Q: The target is the phage head closure protein from Macrococcus: MFSNKDYTDEFPHNITVTRSSTTIDKTKYPYTDTTTSITHDLTGFMDTPETSEKESYKNMEKTLSRQLYLPYGSDIKSTDTVTFENVKYRIIGDIEDQGGQHEVIKIPLNRI

The starting minibinder is: SRIYLENSNGQEFIIDFNSDGTVTITYEKDGRTQTETIPYSELEDKIEELIGADVSELRSIFESAQQ

In silico complex, binder last:
């Protein structure tokens, strides 16, 4: 009766992450800044935040749209842009190691 | 696995990480699609050559995709 799917699928969602880097473009003169972006996929859980969490961010004049959970060690930075189901999000707070357990990181997002 | 890279000059690259330790890079040059397969160890230098800019800050993404 029990399914492995029910116990092992903590991260059911495909999460798209975009990271940008700006460097000097040396292919033509005069030299200008060039921004390079890479889009890559991570596996995670895009969750609806609790009402108390939304209120906490509202008190800081921020809007919390989603809470993203990723496996600890997932390659994500605070400056990355997150896309899920064709909706873009900005990271609006610290990336937190949930309970300090090195198992799951928690990322607060606001819809762009 | 696959990643997409673009720069502010409008150059776009698709990078496929193959199970044999090679990567396949697909991009446009003079209106023609180019496809090159190279060892992973050459990826960063190849991308930097194609775009003319340092991408070392993005290395962790290449490393993650290789796995």
């Amino acid at each position: 009766m029990f399914s492995n799917k029910d116990y092992t699928d903590e991260f059911p969602h495909n999460i798209t992450v975009t990271r940008s880097s700006t460097t000097i473009d040396k292919t033509k003169y005069p030299y200008t800044d060039t921004t390079t972006s890479i889009t890559h996929d991570l596996t995670g859980f895009m969750d609806t935040p609790e009402t108390s969490e939304k209120e906490s961010y509202k008190n800081m004049e921020k809007t919390l749209s989603r809470q993203l959970y990723l496996p600890y060690g997932s390659d994500i930075k605070s400056t990355d842009t997150v896309t899920f189901e064709n909706v873009k999000y900005r990271i609006i707070g610290d990336i937190e190691d949930q309970g300090g357990q090195h198992e799951v990181i928690k990322i607060p997002l606001n819809r762009i | 696995s696959r990643i997409y890279l673009e720069n502010s000059n409008g150059q776009e690259f698709i990078i496929d990480f193959n199970s044999d330790g090679t990567v396949t890079i697909t991009y446009e040059k003079d209106g023609r699609t180019q496809t090159e397969t190279i060892p992973y160890s050459e990826l960063e230098d190849k991308i930097e050559e194609l775009i003319g800019a340092d991408v070392s800050e993005l290395r962790s993404i290449f490393e993650s995709a290789q796995q």

A: Every structure and binding effect discussed here is computed, not measured.

Q: Give a predicted verdict on the binder's Asn7→Glu in strand 1 with Ile51→Tyr in helix 1: tighter, looser, or same binding? The start has no reliable pose to show their contacts.

A: Looser. The mutant is also poorly placed, so neither replacement can be singled out.

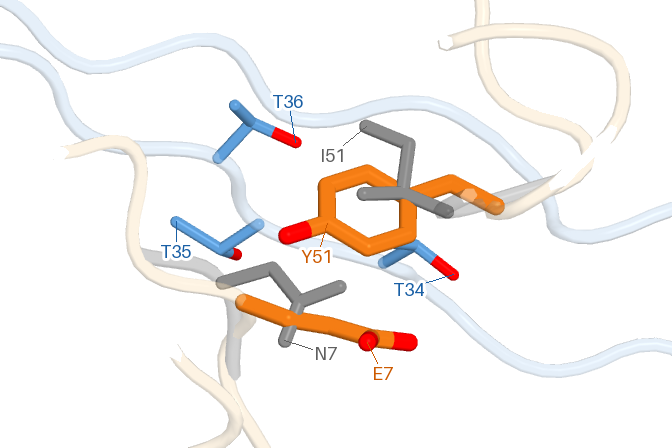
Asn7→Glu and Ile51→Tyr near target Thr34, Thr35 and Thr36, with old side chains gray, new ones orange and target residues blue. Throughout, dashed lines are the polar contacts of just the one model drawn; a bond that most other predictions lack is treated as absent in the text.

Q: Quick check on Tyr4→Lys in strand 1 with Ile61→Lys in helix 2, old contacts unknown: predicted gain, loss, or wash?

A: Loss. Two hydrophobic side chains become charged, but no dependable pose shows which matters.

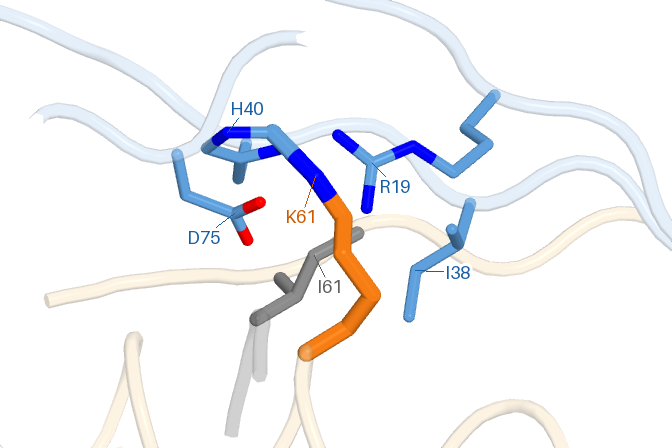
Ile61→Lys near target Arg19, Ile38, His40 and Asp75.

Q: True or false: Leu58→Ser, at a loop position with no known partners, is predicted to favor binding.

A: False; binding would be about the same. With docking still uncertain, this says little about the position.

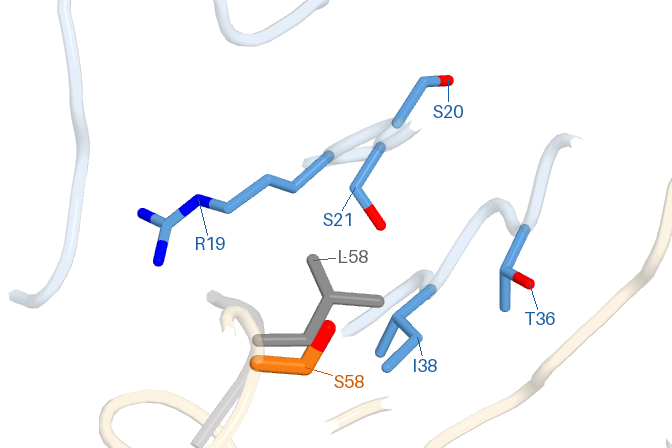
Leu58→Ser near target Arg19, Ser21, Thr36 and Ile38.

Q: What is the expected affinity change for Leu5→Val in strand 1 with Ile61→Glu, neither having established contacts?

A: None to speak of. The pose remains unresolved, so this tolerance may not extend to a well-docked binder.

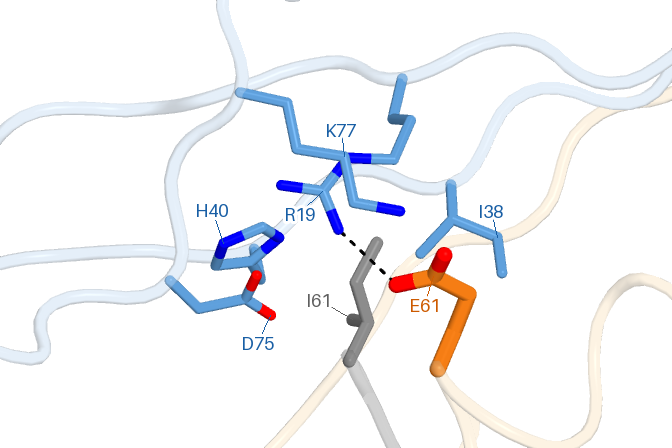
Ile61→Glu near target Arg19, Ile38, His40, Asp75 and Lys77.

Q: Is Ser60→Ala in helix 2, old contacts again unknown, predicted to bind tighter, looser, or the same?

A: Looser. A hydroxyl is lost, though no trustworthy pose ties it to the result.

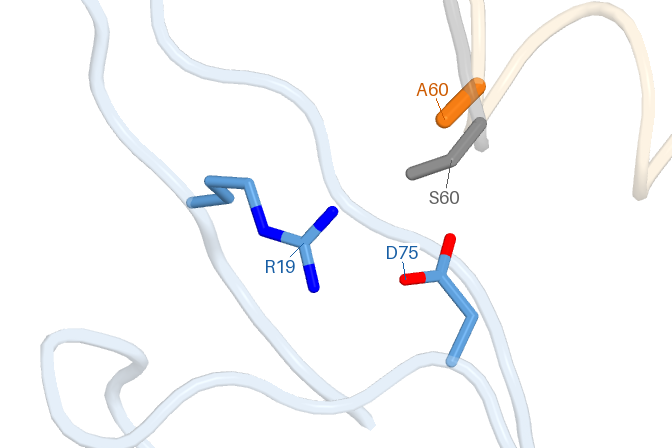
Ser60→Ala near target Arg19 and Asp75.

Q: Glu57→Asp changes a loop residue with no settled partner. Predicted gain, loss, or wash?

A: Loss. The charge stays and the reach shortens, but the uncertain docking offers no explanation. The start remains the running best.

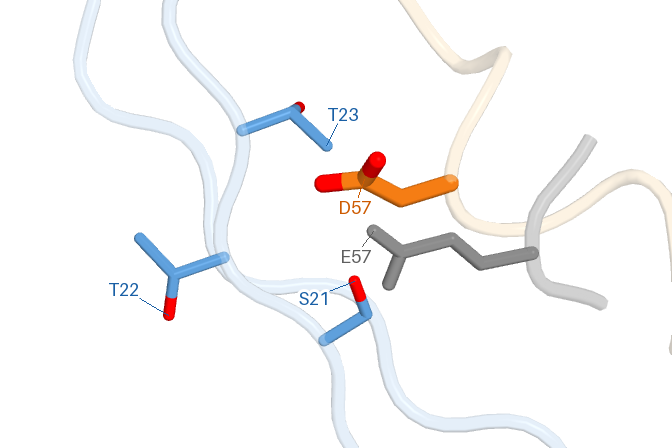
Glu57→Asp near target Ser21, Thr22 and Thr23.

Q: True or false: Ile3→Val in strand 1, its old contacts also undefined, is predicted to favor binding.

A: True, by a large margin, and it becomes the running best. A credible pose appears, with Val3 against target Ile38 and His40, and the binder's first strand paired with a target strand. Valine keeps isoleucine's strand-friendly branching with one carbon fewer, which may let the strands fit together.

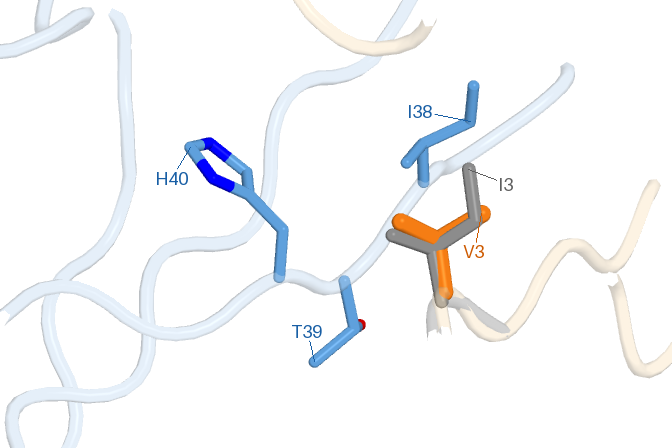
Ile3→Val near target Ile38, Thr39 and His40.

Q: Binder Tyr4 shares a backbone hydrogen bond with target Thr39. What is the expected affinity change for Tyr4→Asp?

A: A large decrease, and the pose becomes unreliable. Aspartate has the same backbone groups but suits strands poorly, so it probably undermines the pairing.

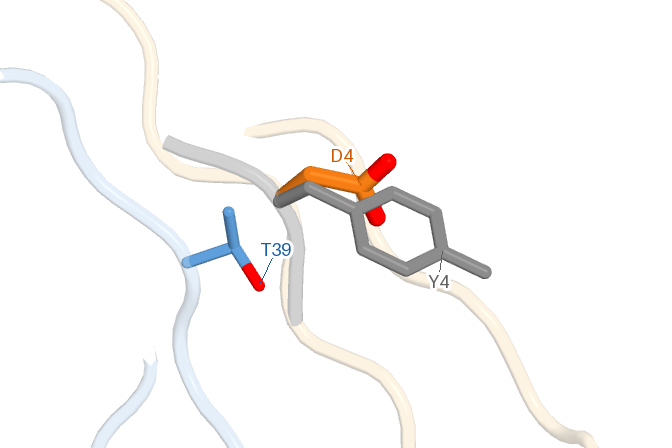
Tyr4→Asp laid onto the earlier design's pose, near target Thr39.

Q: Binder loop residue Ser8 touches target Thr35 and hydrogen-bonds to its backbone, while Gln67 has no lasting contact. Give a predicted verdict on Ser8→Arg with Gln67→Met.

A: Much looser, with no convincing pose left. Arginine's bulk and positive charge at the interface are the likelier cause, though the replacements are not separated.

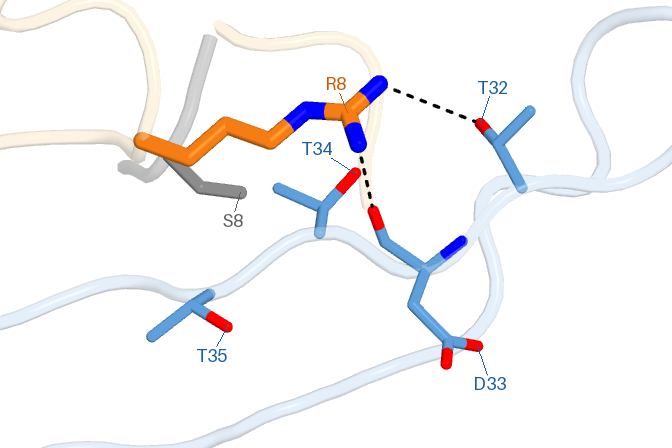
Ser8→Arg near target Thr32, Asp33, Thr34 and Thr35.

Q: Binder Leu58 lies against target Arg19, Ser21, Thr36 and Ile38. Is Leu58→Phe a predicted gain, loss, or wash?

A: Gain, and it is carried forward. Phe58 keeps those partners and adds target Ser20, suggesting that the ring covers this patch more fully. The gain comes despite weakened contacts from binder Val3, Ile51 and Asp54 to target Ile38, Thr36 and Thr23, respectively.

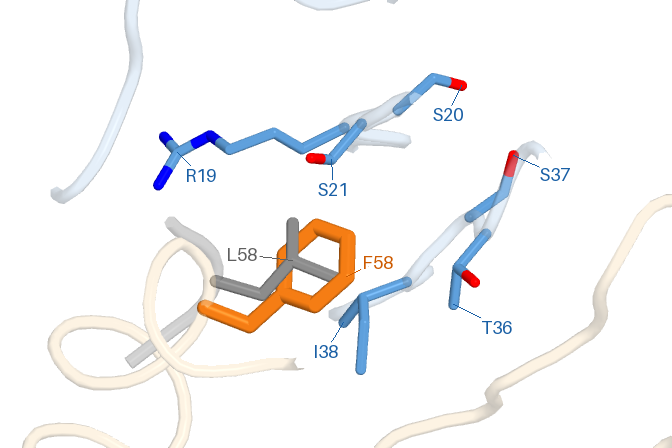
Leu58→Phe near target Arg19, Ser20, Ser21, Thr36, Ser37 and Ile38.

Q: Binder Ile51 now only grazes target Thr36. True or false: relative to the running best, Ile51→Met is predicted to favor binding.

A: False; binding would barely change, so it is not kept. Met51 reaches Thr36 and binder Val3 regains target Ile38, but binder Leu5 loses Thr36. The shifts may cancel.

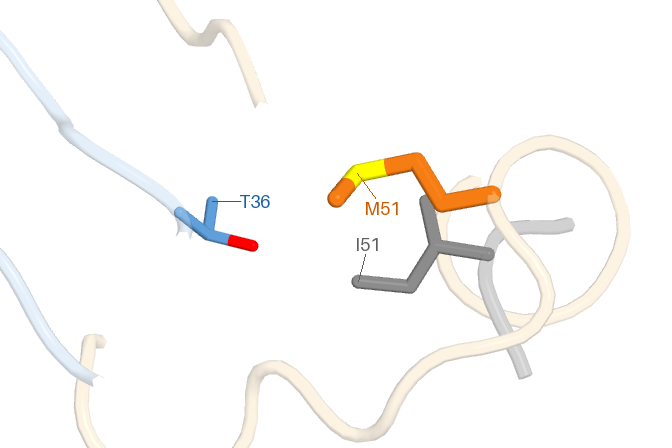
Ile51→Met near target Thr36.

Q: Binder Tyr4 rests against target Thr39 and pairs with its backbone. What is the expected affinity change for Tyr4→Phe?

A: None to speak of, and tyrosine stays. Phe4 preserves both interactions, so the ring seems sufficient without the hydroxyl.

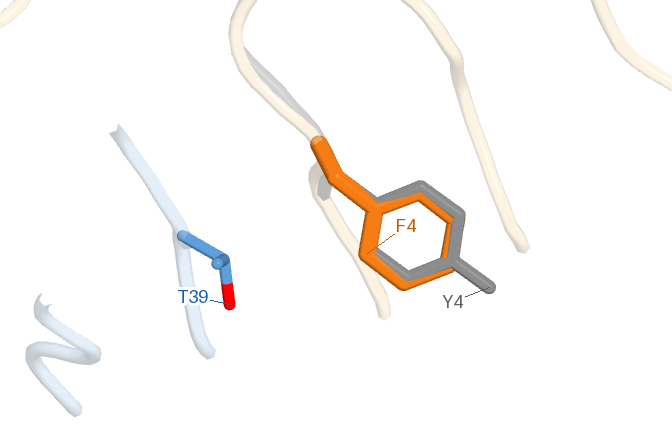
Tyr4→Phe near target Thr39.

Q: Binder Glu6 pairs with the backbone of target Ser37, and binder loop residue Asp54 brushes target Thr23. Is Glu6→Lys with Asp54→Glu predicted tighter, looser, or the same?

A: Same, and neither is kept. Both contacts persist, and binder Ser8 adds a hydrogen bond to target Thr34. Position 6 binds through its backbone, which may explain why reversing its charge is tolerated in this pair.

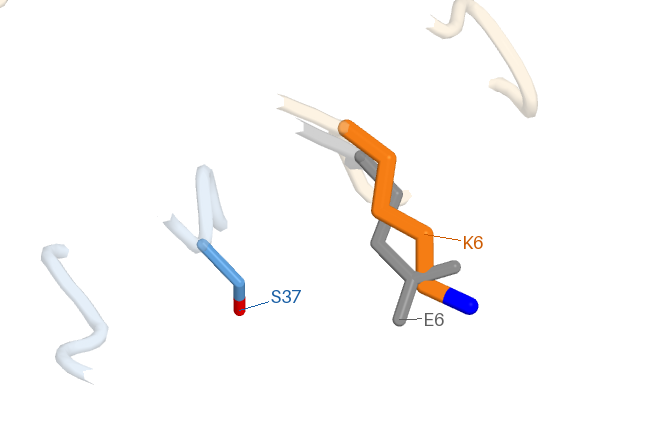
Glu6→Lys near target Ser37.

Q: Binder Asn7 sits against target Thr34 and Thr36. Is Asn7→Tyr a predicted gain, loss, or wash?

A: Loss. Tyr7 keeps Thr34, which binder Ser8 now also touches, but gives up Thr36. The ring may be too large to sit as asparagine does.

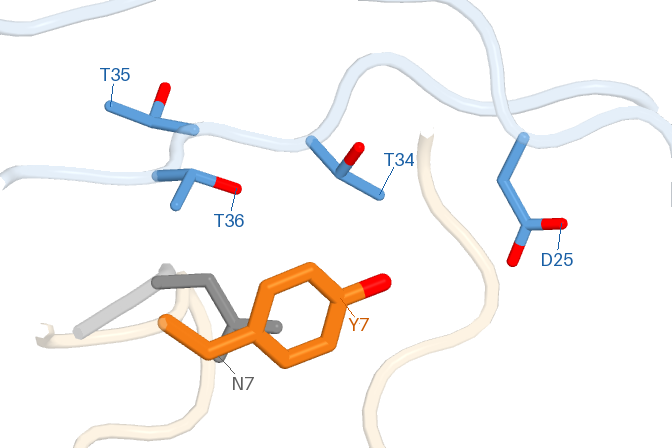
Asn7→Tyr near target Asp25, Thr34, Thr35 and Thr36.

Q: True or false: Glu6→Leu, at the binder's backbone link to target Ser37, is predicted to favor binding.

A: False; it would strongly disfavor binding. The link survives, while binder Asn7 loses target Thr36. This position may prefer a polar side chain, but the contacts hardly explain so large a drop.

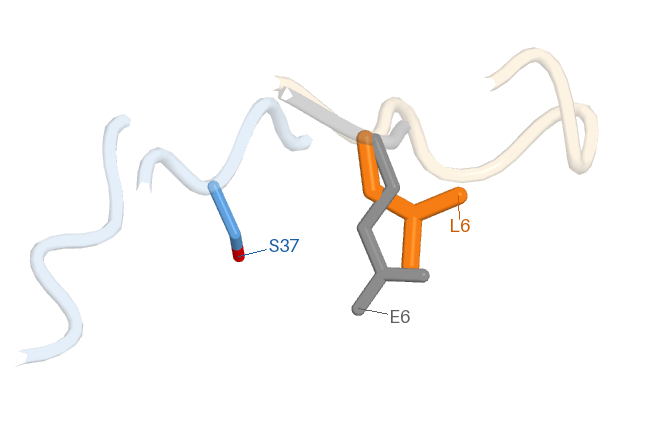
Glu6→Leu near target Ser37.

Q: Binder Ser8 touches target Thr35 and bonds to its backbone through both side chain and backbone. What is the expected affinity change for Ser8→Tyr?

A: A decrease. Tyr8 lies against Thr34 and Thr35 and keeps the backbone pairing, but the side-chain bond disappears. Binder Val3 and Phe58 gain target Ile38 and Ser37, while binder Leu5 and Asn7 lose Ile38 and Thr36. A short polar side chain probably fits this loop better.

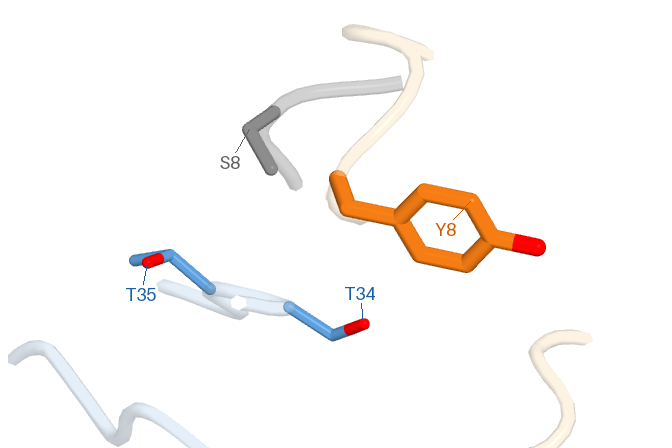
Ser8→Tyr near target Thr34 and Thr35.

Q: Give a predicted verdict on Glu6→Asp with Ser8→Asp, where the old residues hydrogen-bond to target Ser37 and Thr35, respectively.

A: Tighter, making this the running best. Asp6 keeps its backbone bond. Asp8 retains serine's interactions with Thr35 and also touches and hydrogen-bonds to target Thr34. Binder Asn9 gains hydrogen bonds to target Asp25 and Lys28. A short carboxylate may organize the loop, but neither replacement can be credited alone.

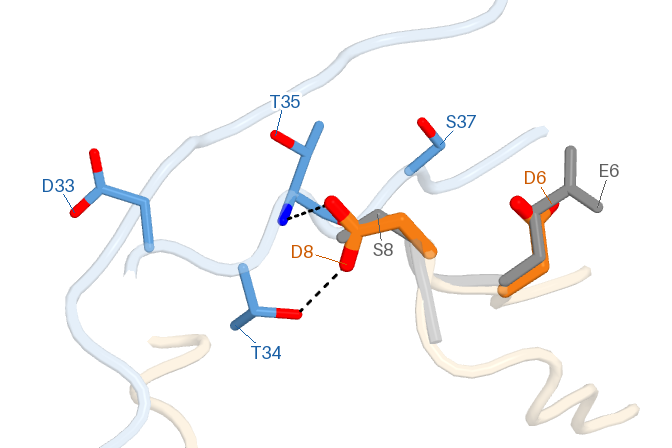
Ser8→Asp and Glu6→Asp near target Asp33, Thr34, Thr35 and Ser37.

Q: Binder Ile61 nestles against target Arg19, Ile38 and His40, and forms a backbone hydrogen bond to target Asp75. Is Ile61→Asn a predicted gain, loss, or wash?

A: A large loss. Asn61 keeps only Arg19 and Ile38. Binder Tyr4 gains packing with target Thr39, but binder Val3, Leu5 and Asn9 lose target His40, Ile38 and Asp25, respectively. Isoleucine probably holds a hydrophobic cluster together. The earlier neutral result with glutamate here involved a second replacement and a binder with no clear pose.

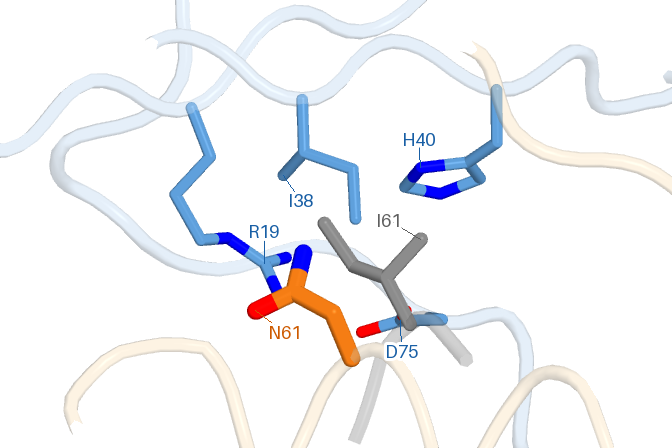
Ile61→Asn near target Arg19, Ile38, His40 and Asp75.

Q: Which design is best overall?

A: The one combining Ile3→Val, Leu58→Phe, Glu6→Asp and Ser8→Asp, predicted to bind far better than the start and with a confident interface: SRVYLDNDNGQEFIIDFNSDGTVTITYEKDGRTQTETIPYSELEDKIEELIGADVSEFRSIFESAQQ

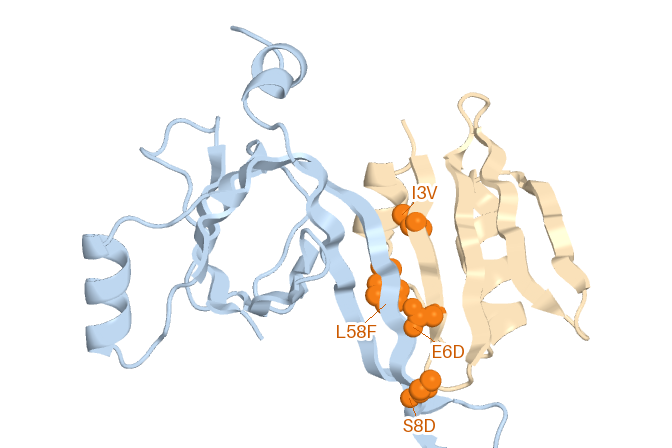
The final complex, with the target pale blue, the binder pale orange and side chains that differ from the start as orange spheres.

Q: What does this target want from a binder?

A: The predictions favor pairing with its strand, through the backbones of binder positions 4, 6 and 8 against target Thr39, Ser37 and Thr35. They favor an aromatic ring at 4, a polar side chain at 6, and short polar residues at 7 and 8. Binder Asn9 extends the hydrogen bonding to target Asp25 and Lys28.

Alongside the strand, they favor hydrophobic cover over target Arg19, Thr36, Ile38 and His40, with a compact valine at binder position 3, phenylalanine at 58 and isoleucine at 61, joined by Leu5 and Phe62. At the edge, binder Glu57 meets target Ser21 and binder Ser60 bonds to target Asp75, so both seem worth keeping.

The predictions argue against aspartate at binder position 4, leucine at 6, bulky residues at 7 or 8, and asparagine at 61.